# An antibody Fv against an excisionase-family DNA-binding domain

The site posed a problem of mixed chemistry: arginines and a glutamate lay among hydrophobic side chains and exposed backbone, so a binder had to accommodate charge and cover nonpolar surface without stranding polar groups. The target was an excisionase-family DNA-binding domain-containing protein from Actinomycetes.

Target sequence: MTDNLLTIDEAAARINMSPRYVRRLVAERRIPFHKLGRSVRIAESDLVQLVAAGRVEPLTAPAAWHNLRAVA

Starting Fv: VH: EVQLVESGGGLVQPGGSLRLSCATSGYTFSYITFHWVRQAPGKGLEWVASINTSSGTTNYNQRFKGRFTISLDKSKRTAYLQMNSLRAEDTAVYYCASFGLFRHQYWGQGTLVTVSS VL: DIQMTQSPSSLSASVGDRVTITCRASQSLFWLGEYQLHWYQQKPGKAPKVLISYATDLQSGVPSRFSGSGSGTDFTLTISSLQPEDFATYYCQHNVDVSWTFGQGTKVEIK

A model of the two together, with the target as the first chain:
């Protein structure tokens, strides 16, 4: 009920990607979608999960961090 | 570097079972779809099944539904094909393929399954 | 279901020849603004490799002598000047349905 169903254009705008990018995600079955007749809709929650999966953490400084912890 | 490596092929008797594995490395395991495609000796390509890594949604070629099951183990970054009630006609090289981000399509080298007495 | 007919089943050609391979679908392959038809090359003992996606898009690293064309139900793969490394089997494939459907293949041999 609270999960919005987006058109391909709306989904693309939401993530600042081309509509072609989103159409190919659907065509390649890489994102869940709803087929309502001939129309395709993408749940906002699925789009949020796609974005989250693409998050890249910054470089860590493990040696420097661990050495600071070990120094008295 | 993206790599797909199939394993688990071999010789099996008719009526037997075999589980194929497709281990992946070198890319994000999310928002891709794995496919199993087979090729009998001297024959064309035949799609077997697919599974989406995010939704877990599976699809099967109806010729194999009920005998073959595709699954995932996300912690091992591996897709599986469980093959039951094997027949001589199932003798083939089995390929694992995936779509990754930006439309890169990757294939493994294949694993041979031979079903004979 | 959408059937695919690929022709010819085999052909013999010489280095330098122009080669065309056709693929015909029983229904339009148009979906999501593009034709859902793809071309693959397979050499003996090797996995298939995508050459052309979405009817016309040349994949990265594929030589420009390969091109794809067509619309609706009729599609063509063209090799403008055949090279020794191009002797292989070629497949068309669509994914308009959830399944992948391959053509039966075209074997290109040296004559």
């Amino acid at each position: 009920m609270t999960d919005n169903l987006l058109t391909i254009d709306e989904a693309a705008a939401r993530i600042n990607m081309s509509p072609r990018y989103v159409r190919r995600l659907v065509a390649e079955r890489r994102i869940p979608f709803h087929k309502l007749g001939r129309s395709v809709r993408i749940a906002e929650s699925d789009l949020v999960q796609l974005v989250a999966a693409g998050r890249v953490e910054p470089l860590t400084a493990p040696a420097a961090w661990h050495n600071l912890r070990a120094v008295a | 570097e993206v790599q797909l490596v199939e394993s688990g092929g071999g010789l099996v008797q008719p009526g037997g079972s075999l589980r194929l594995s497709c281990a992946t490395s070198g890319y994000t395991f999310s928002y891709i779809t794995f496919h199993w495609v087979r090729q009998a000796p001297g024959k064309g390509l035949e799609w077997v099944a697919s599974i989406n890594t995010s939704s877990g949604t599976t699809n099967y070629n109806q010729r194999f539904k009920g005998r073959f099951t595709i699954s995932l183990d996300k912690s091992k970054r591996t897709a599986y094909l469980q093959m039951n009630s094997l027949r001589a006609e199932d003798t083939a090289v089995y390929y694992c393929a995936s779509f990754g981000l930006f439309r890169h399509q990757y294939w493994g080298q294949g694993t041979l399954v031979t079903v004979s007495s | 279901d959408i059937q695919m007919t690929q022709s010819p089943s085999s052909l013999s050609a010489s280095v330098g020849d122009r080669v065309t391979i056709t693929c015909r679908a029983s229904q339009s392959l148009f979906w999501l603004g593009e034709y859902q038809l793809h071309w693959y090359q397979q050499k003996p003992g090797k996995a298939p490799k995508v050459l052309i996606s979405y009817a016309t898009d040349l994949q990265s690293g594929v030589p420009s002598r390969f091109s794809g064309s067509g619309s609706g139900t009729d599609f063509t793969l063209t090799i403008s000047s055949l090279q020794p490394e191009d002797f292989a089997t070629y497949y068309c494939q669509h994914n308009v349905d959830v399944s992948w459907t391959f053509g039966q293949g075209t074997k290109v041999e040296i004559k």

All structures and outcomes here are a structural model's predictions, plausible but untested by experiment. Numbering is sequential along each chain. Binder residues are marked heavy or light, and unmarked residues belong to the target. Each mutant was compared with the template, the best design up to that point.

At the start, light E34 and D57 formed salt bridges with R20 and R24, while light W31 and L32 covered the surface around V26. Loops from both chains converged on target E28, R29 and R30.

## Heavy CDR1 and the CDR3 loops

The first mutant was heavy Y31->T + light V96->I + light V98->L. Heavy Y31 had rested against Q49, L50 and A53 and hydrogen-bonded to the L50 backbone; light V96 had bonded to R29 through its backbone, and light V98 had grazed it. The prediction: probably a worse binder. Heavy T31 found no stable contact. Light L98 packed against R29, but light positions 96 and 97 lost their backbone bonds to it, which may have outweighed the added packing.

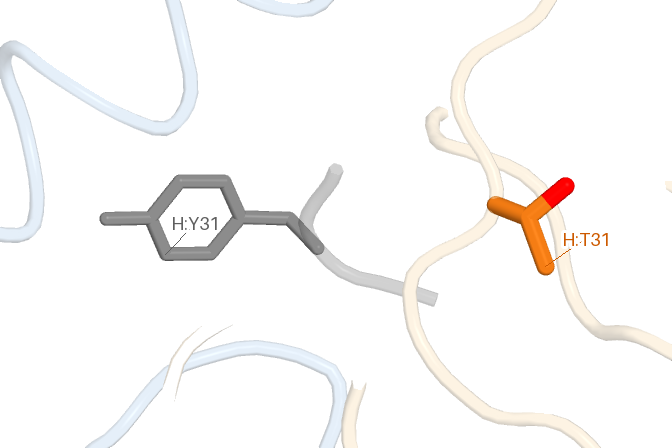
Heavy Y31->T, with the old binder overlaid on the new pose and no target residue near enough to draw; close-ups show old side chains gray, new ones orange and target residues blue. Dashes in these pictures mark polar contacts in a single prediction; the text follows the consensus of the predictions, so the two can differ.

In heavy F99->Y + heavy R103->G + light V96->L, the phenylalanine had lain against E28, the arginine had no lasting contact, and the valine's backbone had bonded to R29. The mutant was expected to bind more avidly and became the template. Heavy Y99 covered both E28 and R30, heavy G103 skimmed them, light L96 kept the bond, and heavy T28 reached A53. Broader packing and less positive charge near R30 were plausible contributors, though neither was isolated.

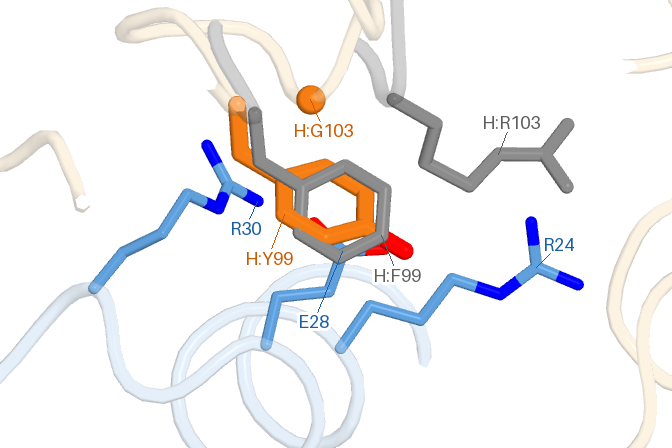
Heavy F99->Y and R103->G with target R24, E28 and R30.

Heavy T33->P + Y99->Q + G100->F replaced a hydrogen bond donor to the R29 backbone, the ring over E28 and R30, and a glycine whose backbone bonded to R30. The combination was computed to be unfavorable for binding. Heavy P33 packed on R29 and R30, heavy Q99 retained only E28, and heavy positions 100 and 101 lost their backbone bonds to R30. The bulky phenylalanine may have displaced the loop.

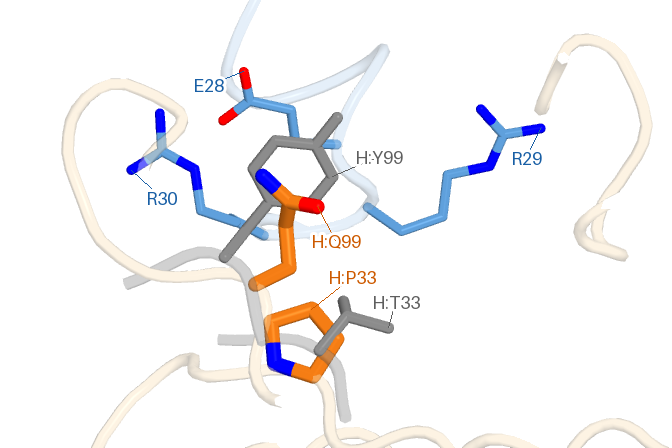
Heavy T33->P and Y99->Q with target E28, R29 and R30.

Heavy T33->V + Y99->F + G103->R removed the hydroxyl bonded to the R29 backbone and restored the starting residues at two positions beside E28 and R30. The modelled verdict: probably neutral. Heavy V33 packed on R30, heavy F99 covered E28 and R30, and heavy R103 grazed R30. Neither the tyrosine hydroxyl nor the glycine appeared essential in this setting.

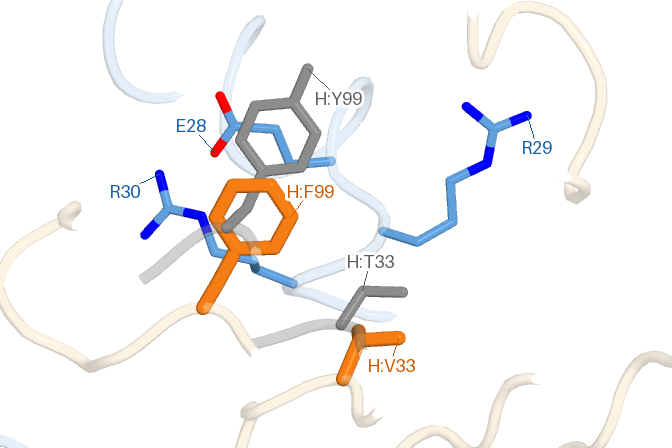
Heavy Y99->F and T33->V with target E28, R29 and R30.

## Around target R29, R30 and the helix bearing A53

Heavy S30->A + heavy N52->R + light L96->S altered a faint contact with A53, a side-chain bond to the R29 backbone, and a backbone bond to R29, respectively. This mutant was predicted to bind less avidly than the template. Heavy A30 still brushed A53, but both bonds disappeared. Heavy R52 packed against R29 and F33, placing like charges together, so repulsion probably compounded the losses.

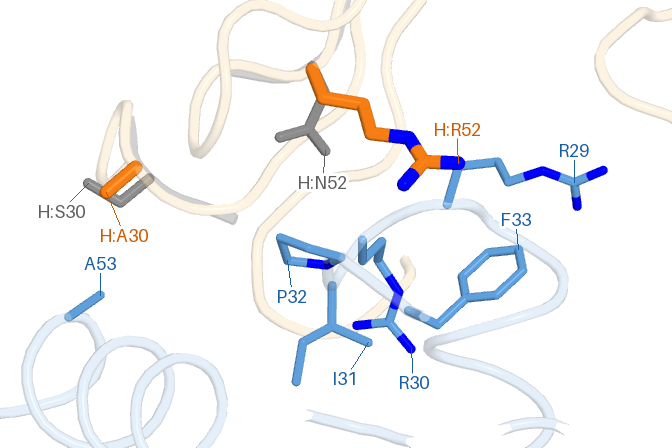
Heavy N52->R and S30->A with target R29, R30, I31, P32, F33 and A53.

Heavy T28->E + Y31->I + Y99->F changed residues with extensive contacts. Heavy T28 had touched A53, and heavy Y99 had covered E28 and R30. Heavy Y31 had by now packed on I31, P32, Q49, L50 and A53, bonding to Q49 and the D46 backbone. The set was computed to be neutral for binding. Heavy E28 and I31 made no stable contact, heavy F99 kept its packing, and heavy I32 settled against R30, perhaps compensating. Heavy Y31 seemed less necessary than its footprint suggested.

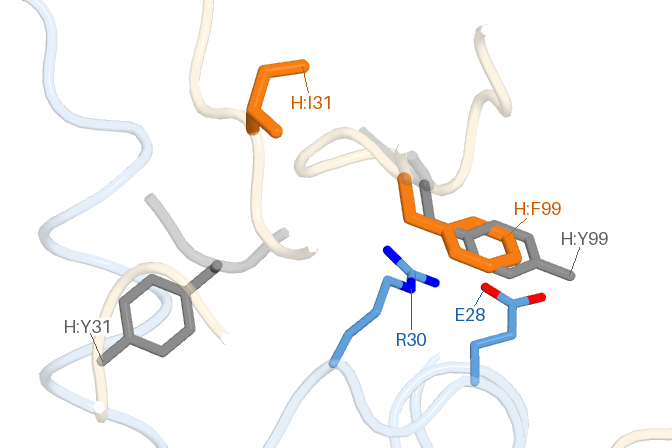
Heavy Y31->I and Y99->F with target E28 and R30, the old binder overlaid on the new pose.

Heavy Y99->D + heavy G103->E + light L96->F put acids where the template had covered or skimmed E28 and R30, and enlarged a residue backbone-bonded to R29. The prediction: probably a poorer binder. Heavy D99 only grazed R30 and heavy E103 had no steady partner, while light F96 kept the bond. Neither acid formed a salt bridge; lost ring packing and repulsion from target E28 were likely costs.

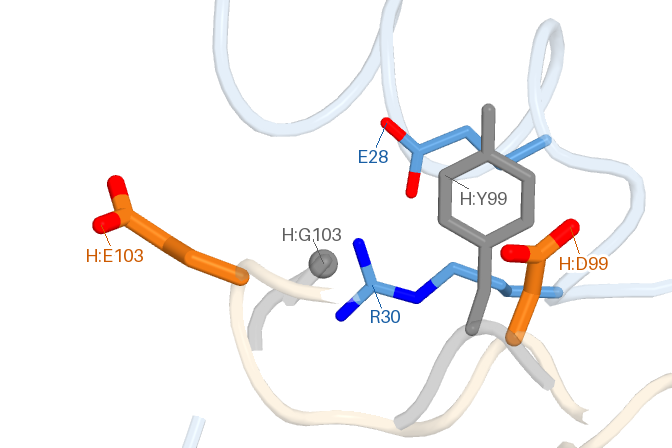
Heavy Y99->D and G103->E with target E28 and R30.

Heavy Y31->M + Y99->Q + L101->R replaced the tyrosines facing the Q49 region and the E28/R30 pair, plus a leucine backbone-bonded to R30. The mutant was expected to bind much as the template did. Heavy M31 lost contact, but heavy Q99 kept the packing and hydrogen-bonded to E28, and heavy R101 kept its bond while reaching A53 and G54. These gains may have offset the bonds that heavy T33 and N52 lost to the R29 backbone.

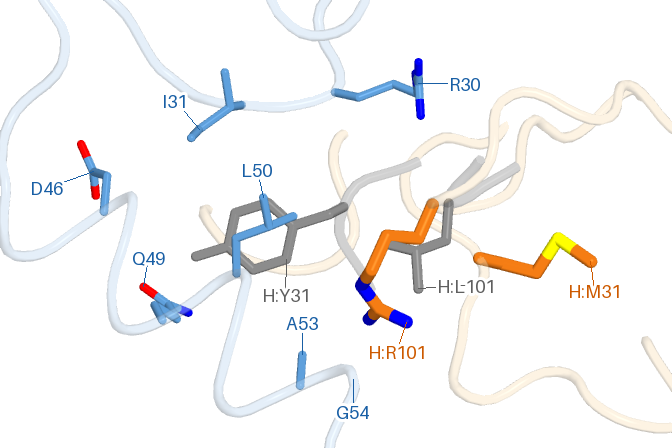
Heavy L101->R and Y31->M with target R30, I31, D46, Q49, L50, A53 and G54.

In heavy T28->H + S55->K + G100->S, the old residues had respectively packed on A53, grazed P32 and bonded through the backbone to R30. The changes were modelled as neutral for binding. Heavy H28 bonded to the A53 backbone and heavy K55 packed on P32, while heavy S100 only brushed R30. Peripheral gains perhaps balanced a central loss.

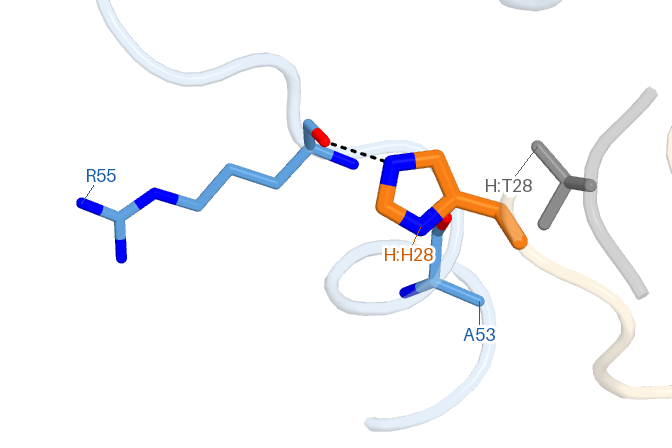
Heavy T28->H with target A53 and R55.

## The CDR3 loops and their neighbors

Heavy Y99->F + G100->N + G103->I changed the ring over E28 and R30, the glycine bonded to R30, and the glycine skimming both. The computed result: probably a worse binder. Heavy F99 and N100 preserved the packing and backbone bond, and heavy I103 had no stable contact. The contacts did not explain the decline, though replacing both glycines might have strained the loop.

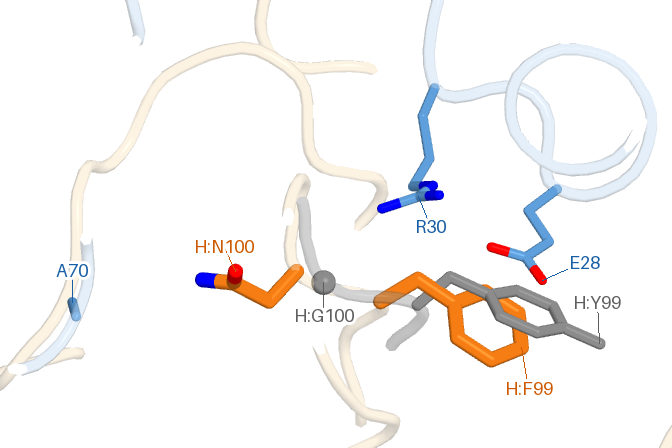
Heavy Y99->F and G100->N with target E28, R30 and A70.

Heavy S55->M + light L96->D + light V98->W replaced a slight contact with P32, a residue backbone-bonded to R29, and a slight contact with R29. The mutant was expected to bind less avidly than the template. Heavy M55 packed on P32, light W98 packed on R29, and light D97 gained a salt bridge to K35. However, light D96 lost the bond, and light N95 lost its bonds to A27 and R29. Disrupting that network probably cost more than the new contacts returned.

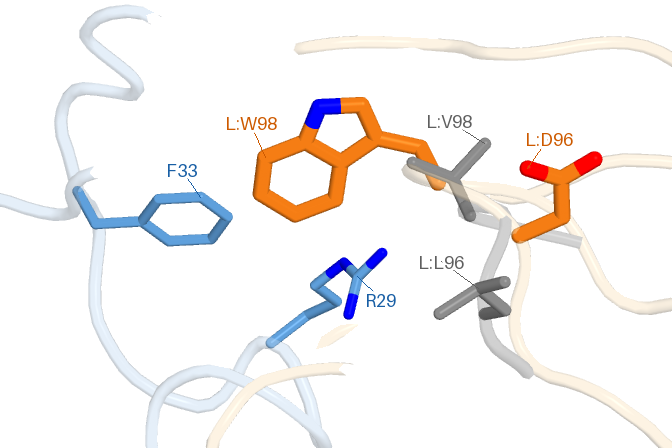
Light V98->W and L96->D with target R29 and F33.

In heavy F102->I + light L96->V + light D97->T, the phenylalanine had grazed R30 and both light residues had bonded to R29 through their backbones. The combination was predicted to be neutral for binding. All these contacts survived, suggesting that backbone placement mattered more here than the acid at light position 97.

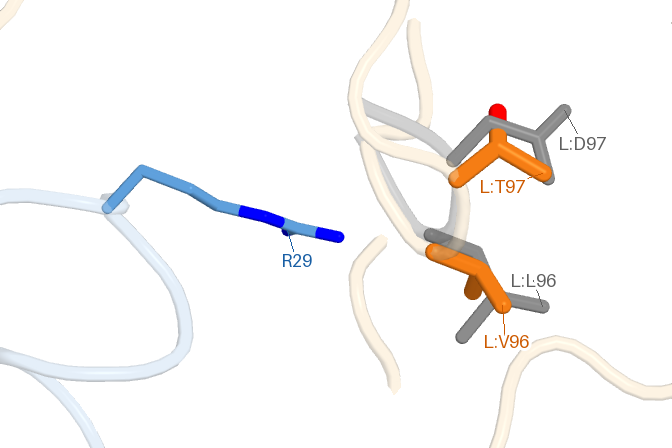
Light L96->V and D97->T with target R29.

Heavy T28->E + G100->S + F102->R changed a residue packed on A53, the glycine bonded to R30, and a ring brushing R30. The modelled verdict: probably no real difference. Heavy E28 only grazed A53, heavy S100 kept the backbone bond, and heavy R102 remained marginal. The new charges were presumably tolerated because they barely engaged the target.

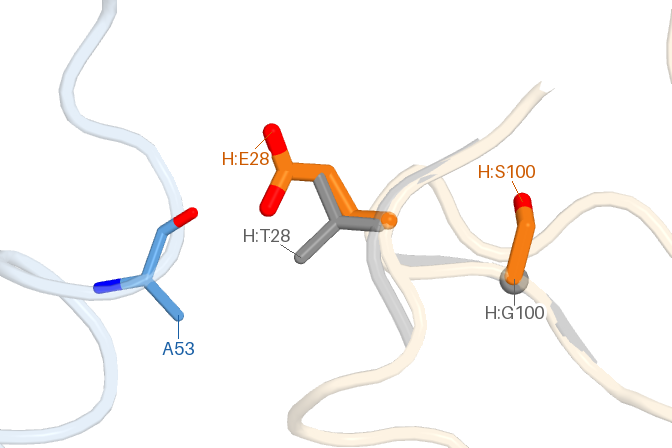
Heavy G100->S and T28->E with target A53.

## The heavy loops from target M17 to A53

Heavy Y31->N + I32->Q + T33->V replaced the tyrosine spread across the Q49 region, an isoleucine grazing R30, and the threonine bonded to the R29 backbone. This mutant was predicted to bind more avidly and became the template. Heavy N31 had no stable contact and heavy V33 only faint ones, but heavy Q32 hydrogen-bonded to R30 and packed on R30 and L50. Heavy L101 gained a backbone bond to Y21, and heavy F102 reached M17. Glutamine suited a spot needing both a polar tip and a packing surface, although its contribution was not isolated.

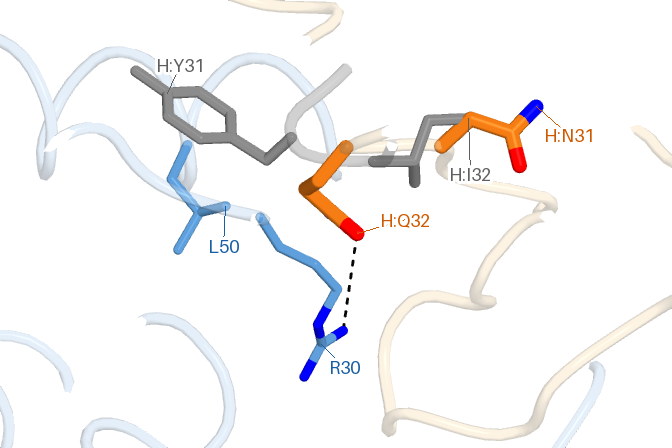
Heavy Y31->N and I32->Q with target R30 and L50, the old binder overlaid on the new pose.

In heavy S30->T + S54->Y + Y106->F, the first serine had grazed A53 and G54, the second had packed on Q49, and the tyrosine had no steady contact. The set was computed to be neutral for binding. Heavy Y54 spread over Q49, L50 and A53, while heavy T30 and F106 made no stable contact. Covering this helix more fully apparently offered little.

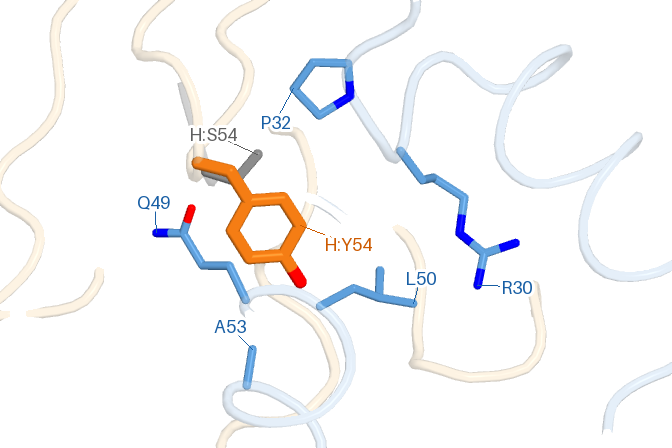
Heavy S54->Y with target R30, P32, Q49, L50 and A53.

Heavy S30->E + G100->S + F102->L changed a faint contact with A53 and G54, the glycine bonded to R30, and the ring against M17. The prediction: probably an equivalent binder. Heavy E30 brushed A53, heavy S100 kept the bond, and heavy L102 left M17 to graze Y21 and R30. Light D97 regained a backbone bond to R29 that the template had lost, possibly compensating.

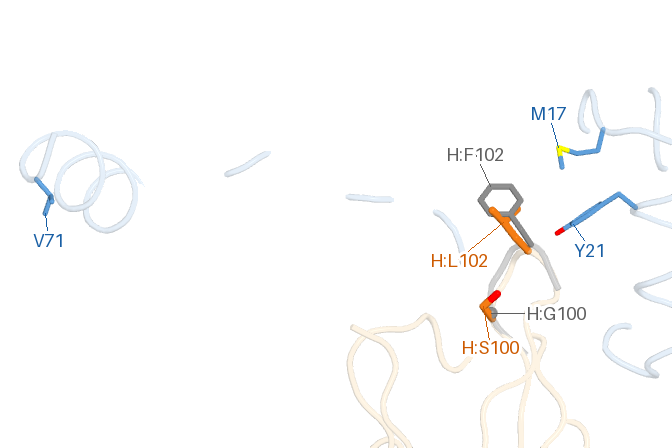
Heavy F102->L and G100->S with target M17, Y21 and V71.

## What the target wants

The best design carried heavy Y31->N + I32->Q + T33->V + F99->Y + R103->G, together with light V96->L. It was predicted to bind far better than the start, with moderate confidence in the modelled interface.

Final Fv: VH: EVQLVESGGGLVQPGGSLRLSCATSGYTFSNQVFHWVRQAPGKGLEWVASINTSSGTTNYNQRFKGRFTISLDKSKRTAYLQMNSLRAEDTAVYYCASYGLFGHQYWGQGTLVTVSS VL: DIQMTQSPSSLSASVGDRVTITCRASQSLFWLGEYQLHWYQQKPGKAPKVLISYATDLQSGVPSRFSGSGSGTDFTLTISSLQPEDFATYYCQHNLDVSWTFGQGTKVEIK

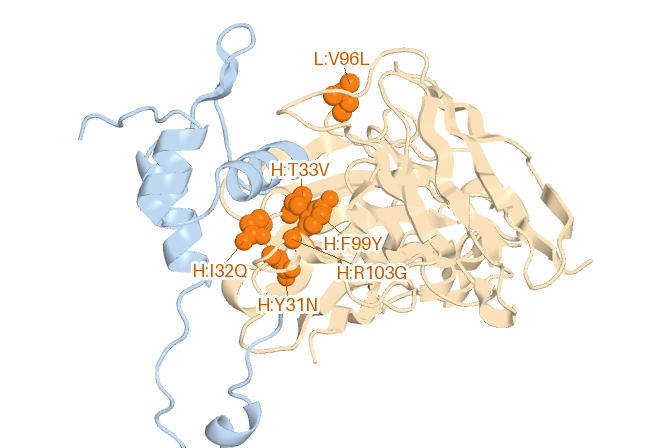
The final complex, with the target pale blue, the binder pale orange and side chains differing from the start as orange spheres.

The predictions favored a hydrogen-bond network centered on target R29 and R30. Heavy N52 and light N95 supplied small amides for the target backbone, while light positions 95 and 96 and heavy positions 100 and 101 bonded through their own backbones. The preferred side chains were glutamine at heavy 32, a ring at heavy 99 (glutamine was tolerated in one setting), glycine or serine at heavy 100, and leucine or valine at light 96.

The light chain also supplied acids at 34 and 57 for R20 and R24, Y54 for R24 and E28, and hydrophobic W31 and L32 around V26 and A27. These persisted in the model but were never varied. Heavy positions 28, 30 and 102 accepted varied chemistry, and heavy 31 did not need a ring.

The predictions argued against arginine at heavy 52, acids at heavy 99 and 103, residues larger than serine at heavy 100, polar residues at light 96, and added bulk at light 98. Each appeared only alongside other changes, so these cautions remain inferences. Extra packing generally did not pay when it came at the expense of backbone bonds to R29 or R30.